# Nanobody variants against a NIPSNAP domain-containing protein

The target is a NIPSNAP domain-containing protein from Actinomycetota.

Target sequence: MKVTHTTQWQVKMGRQGDFLNVNRRAAEIHKRLGASEIKLLGALAGAPQSQWTYVMIFDDEAAFANAMVAMDTDQEWLALGAEFVVDPPAEATNSMLARDLLS

Starting nanobody, numbered sequentially along the chain: QVQLVESGGGMVQPGGSLRLSCAASGFTFDDWFMSWVRRAPGKGPEWVSTIFLIGGITSYAESVEGRFTISRDNAKNTLYLQMNSLKPEDTALYYCAKPRDELPPGGLSYWGQGTQVTVSS

The two are predicted to dock like this:
């Protein structure tokens, strides 16, 4: 069964372009580390337009767990994280790990 | 402040068993999936096992599946790894790990200091 990890982000005023660049870089890294699909969702309705959702999809729980471990020593991921924490363009507000019951 | 303290390591002969414990504090233990990771001499970290929030959903590296069992006791804020049929290649420093709140991007997992497991005749 596929596994989906989501992070909800509150994007700071005027920082949308910065955060988009961050997520494009993050998606490339996560795909290399085993994500089968990455999505970045901006709200059209039902939530503030400043709320973005970053979605990672993995083939199973093992693929997800392997990616989590790999990120802790991946040089590109560590560099992105170090850059991000200096002046974050967004703040994480919630996360969820779920099984895709239709997969 | 997140703290993870591993214990239960030691020396054991091939075919033996050990049970590792990880005492967790500084966060709501029940809200997080937890992992065991190991680092063999001269190698990078290797994922061993993960236990997810919904009880009994577990995953294992192929090299340990059928021999190791991950479990948790949420009332005691404790993660366990039962290791059976130990092999010399299981020799490593074993860590428990908690994911950070802001996983992508911006955070690393929290790790303890590890507990040494040595399997030799």
């Amino acid at each position: 069964m596929k596994v989906t990890h989501t992070t909800q982000w509150q994007v700071k005023m005027g920082r949308q372009g910065d955060f988009l660049n961050v997520n494009r870089r993050a998606a490339e890294i996560h795909k290399r580390l085993g994500a089968s699909e990455i999505k970045l969702l901006g709200a059209l309705a039902g939530a503030p337009q400043s709320q973005w959702t970053y979605v990672m999809i993995f083939d199973d729980e093992a693929a997800f767990a392997n990616a989590m471990v790999a990120m802790d020593t991946d040089q590109e991921w560590l560099a992105l994280g170090a850059e991000f924490v200096v002046d974050p363009p967004a703040e994480a507000t919630n996360s969820m790990l779920a099984r895709d019951l239709l997969s | 402040q997140v703290q993870l303290v591993e214990s239960g390591g030691g020396m054991v002969q091939p075919g033996g068993s050990l049970r590792l414990s990880c005492a967790a504090s500084g966060f709501t233990f029940d809200d997080w999936f937890m992992s065991w990771v190991r680092r063999a001499p001269g190698k990078g970290p290797e994922w061993v096992s993960t236990i997810f929030l919904i009880g009994g959903i577990t995953s294992y590296a192929e090299s340990v599946e059928g021999r190791f069992t991950i479990s948790r006791d949420n009332a005691k804020n404790t993660l366990y790894l039962q290791m059976n049929s130990l092999k010399p290649e299981d020799t490593a420093l074993y860590y428990c790990a908690k994911p950070r709140d802001e996983l992508p991007p911006g955070g690393l997992s929290y790790w303890g200091q590890g507990t040494q497991v040595t399997v030799s005749s």

All structures and effects on binding described here are computed, and none has been tested experimentally.

1. L103F+G107K changes two CDR3 residues of the starting nanobody, the first parent sequence. L103 has no consistent target contact, and G107 grazes target W77. The variant is predicted to bind less avidly than the parent and is dropped. It cannot be placed reliably on the target, so contacts offer no explanation.

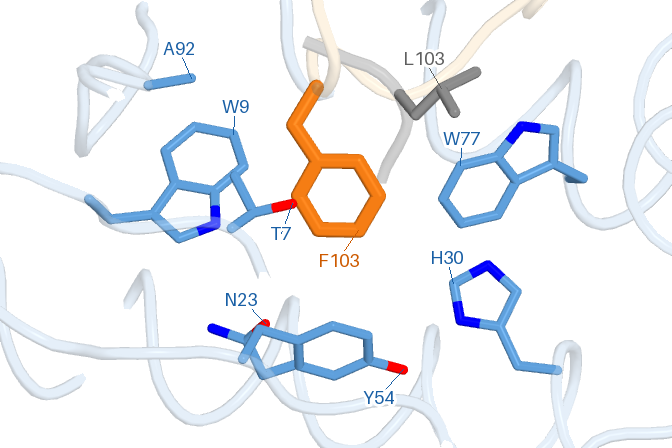
L103F near target T7, W9 and W77, with the old side chain gray, the new one orange and target residues blue. Only one of the repeated predictions is pictured each time, with dashes for its possible hydrogen bonds; the discussion ignores those that don't recur across predictions.

2. G55D+P104A alters CDR2 G55, which has no regular partner, and CDR3 P104, which rests against target W77. The modeled binder appears to bind more tightly and becomes the parent sequence. D55 makes no lasting contact here, while A104 lies against target W9. Binder D101 gains a backbone hydrogen bond to target S95, and E102 and L103 meet target A92 and F64, respectively. Removing the proline may let the loop settle, though neither mutation is tested alone.

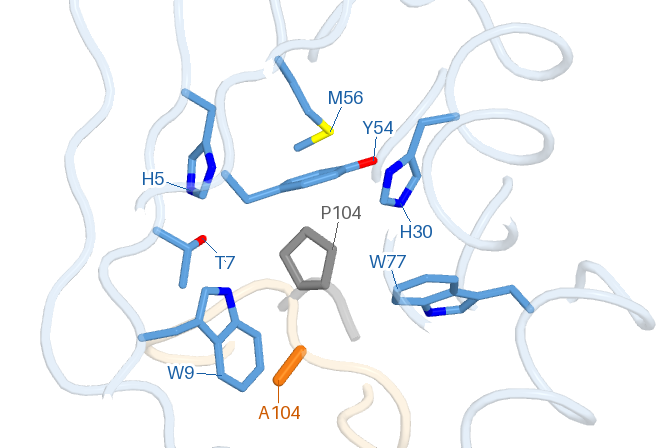
P104A with target H5, T7, W9 and W77.

3. E102W+L103S replaces E102, which contacts target A92, and L103, which contacts target H5 and F64. The modeled complex is destabilized, and the parent stays. W102 only brushes target H5, and S103 skims target T7, W9 and S95. Binder L108 gains target L78, but F33 loses target M68 and D101 loses its bond to target S95. Serine probably cannot cover the nonpolar surface that leucine does.

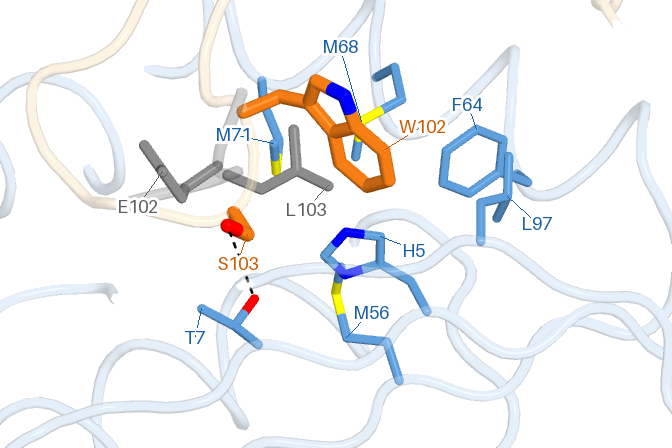
E102W+L103S with target H5, F64 and M68.

4. W32G+S59T changes CDR1 W32, which has no persistent contact, and CDR2 S59, which hydrogen-bonds to the backbone of target A62. The pair is predicted to help binding greatly and is carried forward. G32 also lacks a steady partner, while T59 sits against target E61 and A62. Binder T50 gains target A65, F52 gains target F64, and D101 adds a backbone hydrogen bond to target H5. Removing the bulky tryptophan may help the loops seat, but the two contributions cannot be separated.

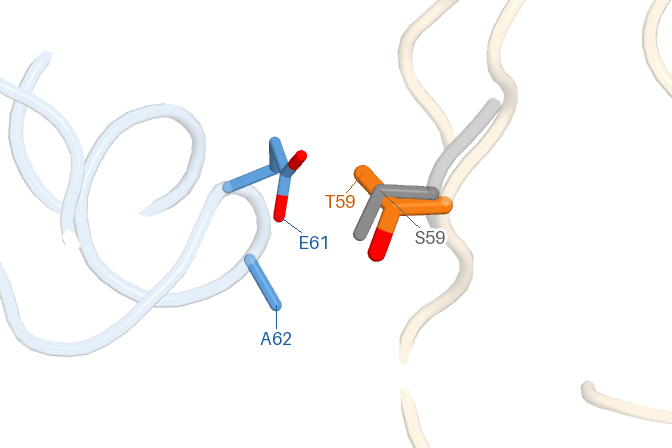
S59T with target E61 and A62.

5. T50K+T59Y replaces two CDR2 threonines facing a target helix, T50 at A65 and T59 at E61 and A62. The predicted effect on binding is a large reduction, so the parent is kept. No reliable binding arrangement emerges. One or both larger side chains may be too bulky for a close approach to the helix's alanines.

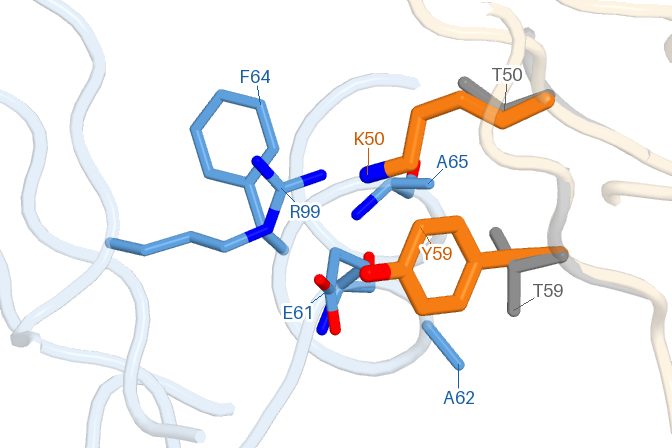
T50K+T59Y laid onto the parent's pose, with target E61, A62 and A65.

6. T59A+L108N trims T59, beside target E61 and A62, and replaces CDR3 L108, in slight contact with target D72 and L78. The variant is expected to bind about as well as the parent and is not adopted. Both new residues keep those contacts, although binder E102 loses target A92. Neither the threonine hydroxyl nor this leucine seems essential.

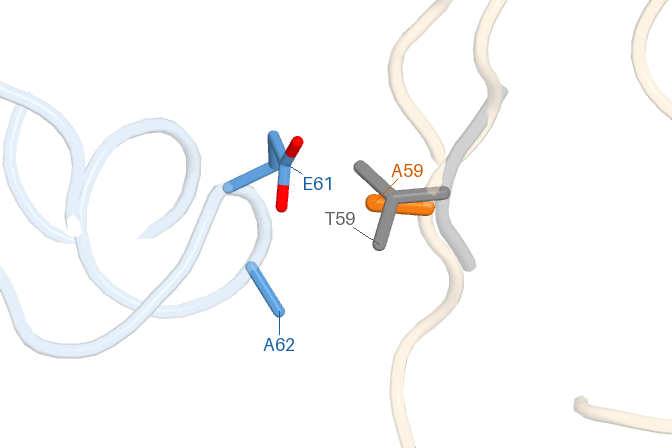
T59A with target E61 and A62.

7. D101E+G106D changes D101, which forms backbone hydrogen bonds with target H5 and S95, and G106, which skims target G81 and V85. The modeled binder appears to bind less tightly, and the parent stays. E101 only grazes target S95, as D106 does target W77. Binder E102, A104 and P105 lose target A92, W9 and L80, respectively, which suggests a disturbance along much of CDR3.

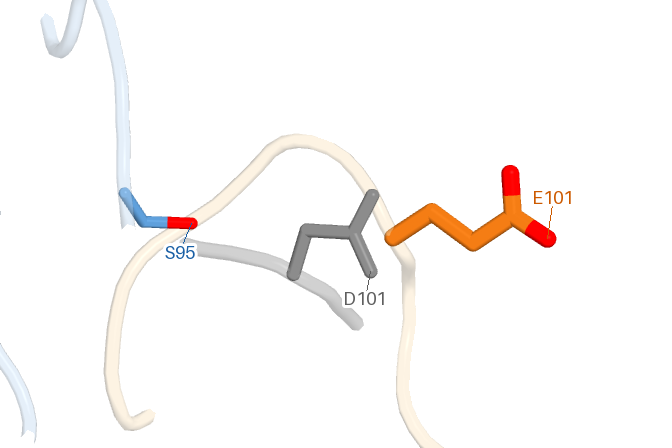
D101E with target S95.

8. P105K+G106W replaces P105, nestled among target W9, W77, L80 and F84, and G106, lightly touching target G81 and V85. The complex is computed to be destabilized, and the variant is dropped. The binder shifts, with K105 keeping only the target tryptophans and W106 covering target W77, G81 and F84. Binder E102 and L108 gain backbone hydrogen bonds to target S95 and D72, but D101 loses its own and E102 leaves target A92. Flexible, charged lysine probably suits this hydrophobic patch less well than proline.

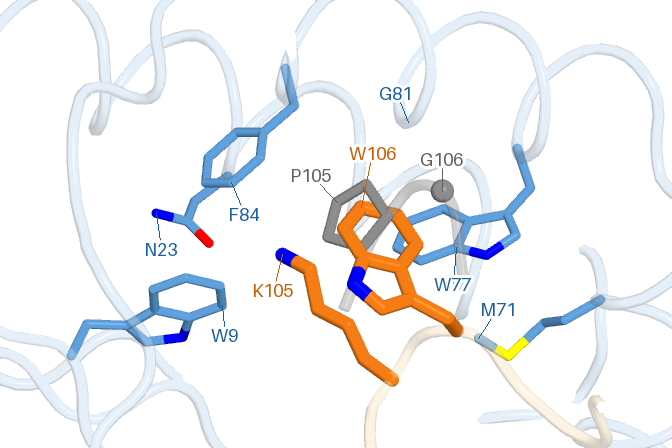
P105K+G106W with target W9, W77 and F84, the parent laid onto the variant's pose.

9. F33W enlarges a CDR1 aromatic residue lying against target F64, M68 and L97. The mutation is predicted to help binding and joins the parent sequence. W33 keeps the same partners, binder L108 gains target L78, and D101 loses its bond to target H5. The broader indole ring likely fills this nonpolar site between helix and strand more completely.

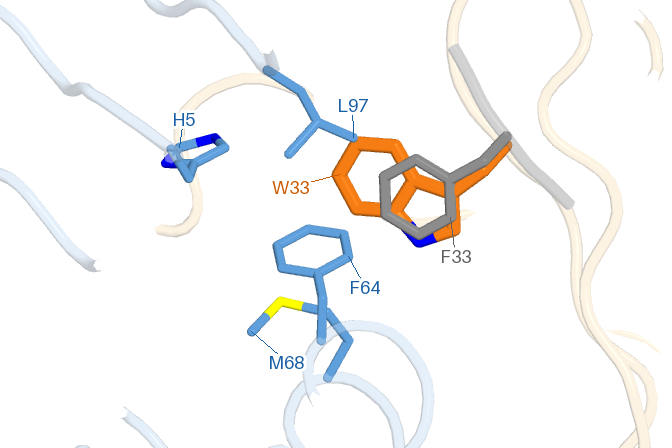
F33W with target H5, F64, M68 and L97.

10. A104I enlarges the CDR3 alanine resting on target W9. The predicted effect on binding is neutral, and alanine is retained. I104 contacts the same tryptophan and finds no new partner, so its extra carbons apparently fit but add little.

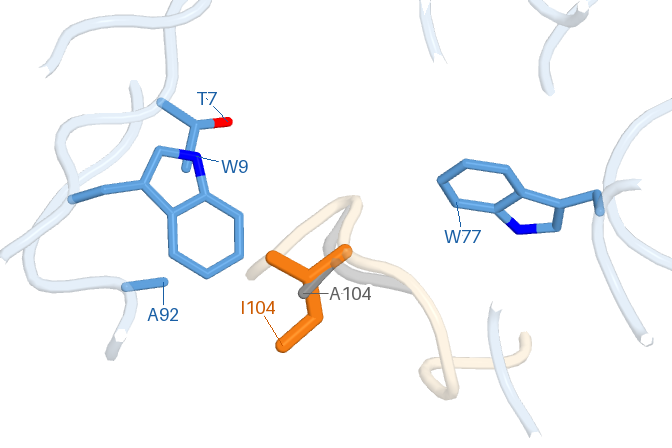
A104I with target T7, W9, W77 and A92.

11. T59I+S109K changes T59, against target E61 and A62, and CDR3 S109, which hydrogen-bonds to target D72 through backbone and side chain. The variant is expected to bind far less avidly and is dropped. I59 retains only target E61, and K109 trades the hydrogen bonds for packing and a salt bridge with D72. Binder P45 gains target V69 and D101 bonds to target H5 again, but W33, T50 and F52 lose target M68, A65 and F64, respectively. The larger residues may pry the binder away from this helix.

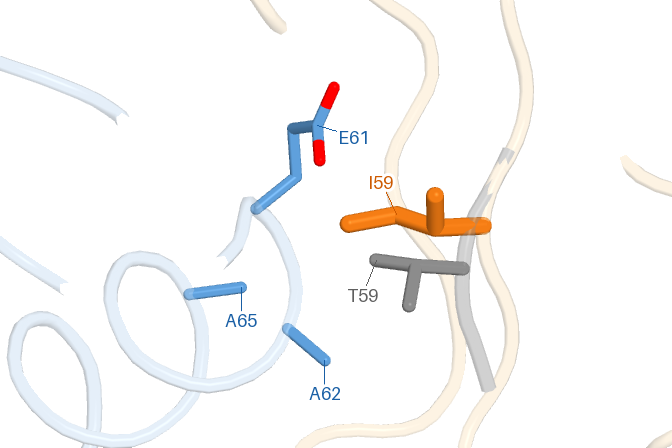
T59I with target E61, A62 and A65.

12. A104F puts an aromatic ring where alanine meets target W9. With this mutation, the binder is predicted to bind less tightly, so A104 stays. F104 finds no stable contact, and binder D101, E102 and P105 lose target S95, A92 and L80, respectively. Since isoleucine is tolerated, the larger, rigid ring probably exceeds the available room.

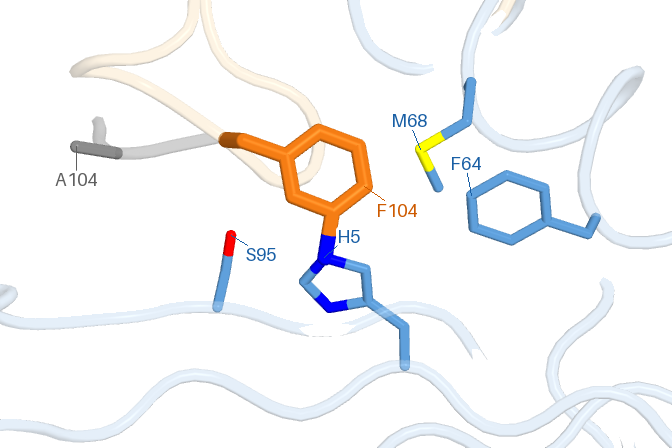
A104F with target H5, F64, M68 and S95, the parent laid onto the variant's pose.

13. P105Y+G106K replaces P105, set among target W9, W77, L80 and F84, and G106, at the fringe of target G81 and V85. The modeled complex is destabilized, and the parent is kept. The binder moves, leaving Y105 just brushing target W77, while K106 contacts target H30, Y54, M56 and W77, with a backbone hydrogen bond to the last. Binder L103 swaps target H5 for T93 and N94, and L108 bonds to target D72. These gains apparently cannot offset losing the proline's packing and CDR3's hold on target S95 and A92.

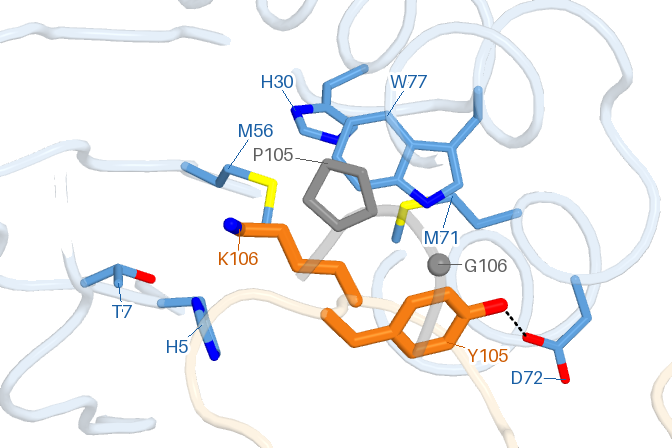
P105Y+G106K with target H30, M56 and W77, the parent laid onto the variant's pose.

14. T50S+S109H changes T50, against target A65, and S109, hydrogen-bonded to target D72. The computed effect on binding is a large reduction, and neither mutation is kept. S50 scarcely reaches target A65, and binder L108 loses target L78. H109 preserves the hydrogen bonds and adds packing against target M68 and D72. The missing methyl or the added ring may impair the fit, but these modest contact changes do not explain so large a drop.

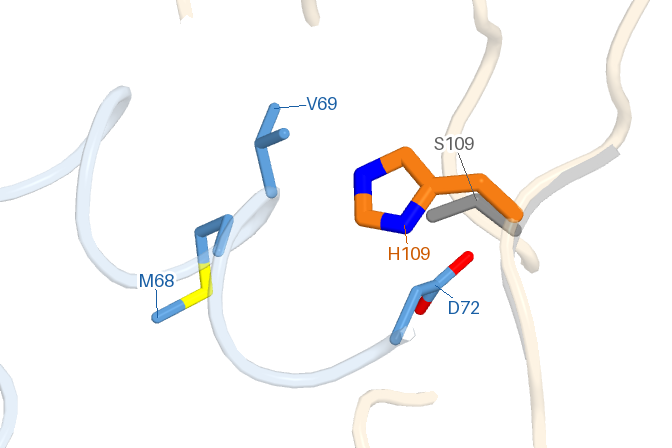
S109H with target M68, V69 and D72.

15. P105N+S109R replaces the proline in the target's W9, W77, L80 and F84 patch and the serine bonded to target D72. The pair is predicted to hurt binding greatly and is dropped. The binder repositions, with N105 only skimming target W77 and R109 forming a salt bridge to D72. Binder I57 gains target R99, but CDR3 loses target H5, A92 and S95. Charge pairing seems unable to make up for the lost packing and hydrogen bonds.

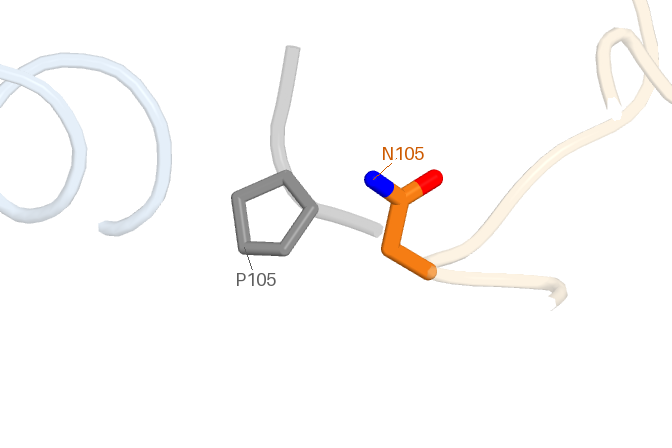
P105N with the parent laid onto the variant's pose and no target residue close enough to draw.

16. L103S+P105Q replaces L103, against target H5, F64 and M68, and P105, against target W9, W77, L80 and F84. The variant is expected to bind far less avidly, so the parent stands. S103 has no consistent contact, while Q105 keeps the target tryptophans and hydrogen-bonds to target N23. Binder A104 gains a backbone hydrogen bond to target T7, but CDR3 also loses target L78, A92 and S95. The new polar bonds probably cannot repay the lost hydrophobic contact.

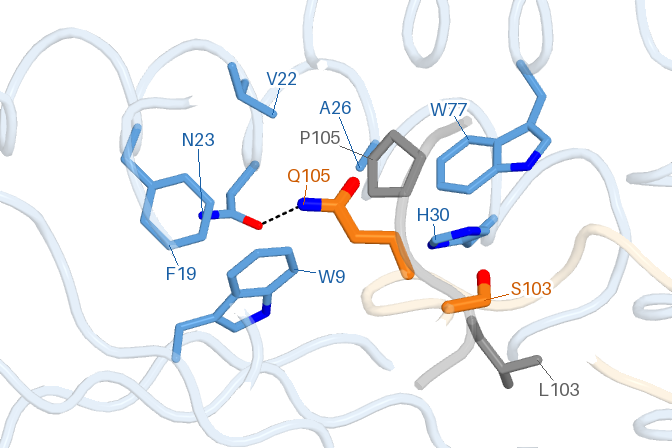
L103S+P105Q with target W9, N23 and W77, the parent laid onto the variant's pose.

The best design is variant 9, which carries W32G+F33W+G55D+S59T+P104A. It is predicted to bind far better than the starting nanobody, and its interface is modeled with confidence.

Final sequence: QVQLVESGGGMVQPGGSLRLSCAASGFTFDDGWMSWVRRAPGKGPEWVSTIFLIDGITTYAESVEGRFTISRDNAKNTLYLQMNSLKPEDTALYYCAKPRDELAPGGLSYWGQGTQVTVSS

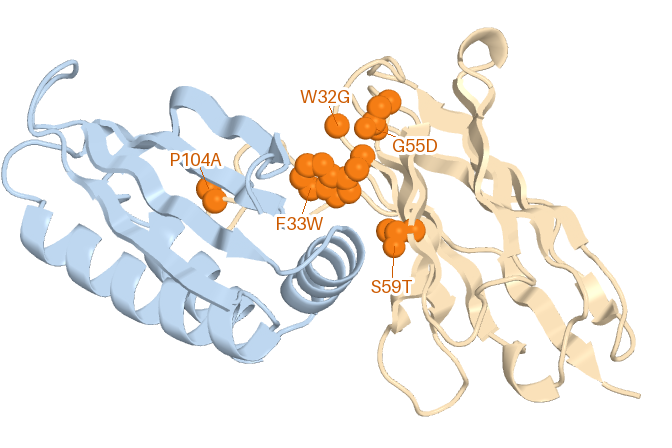
The final complex, with the target pale blue, the binder pale orange and side chains that differ from the start as orange spheres.

The predictions favor a binder that covers the target's nonpolar patches closely. Tryptophan outperforms phenylalanine at binder position 33, against target F64, M68 and L97. In CDR3, they favor hydrophobic L103 on target H5, F64 and M68, alanine or isoleucine at 104 on target W9, and compact P105 among target W9, W77, L80 and F84, followed by glycine.

Polar anchoring comes from binder D101 at target S95, and from small S109 with framework W111 at target D72. In the final model, binder D55 also forms a salt bridge with target R99. Threonine at binder position 50 and threonine or alanine at 59 suit the target helix around A62 and A65. Binder V37, P45, W47 and F52 also line the target's helical surface, but are never varied.

The predictions argue against phenylalanine at 104, bulky residues at 50, 59 or 109, and polar replacements for L103 or P105, even when these add a salt bridge or hydrogen bond. Apart from A104F, these cautions rest on paired mutations, so each position's share remains uncertain.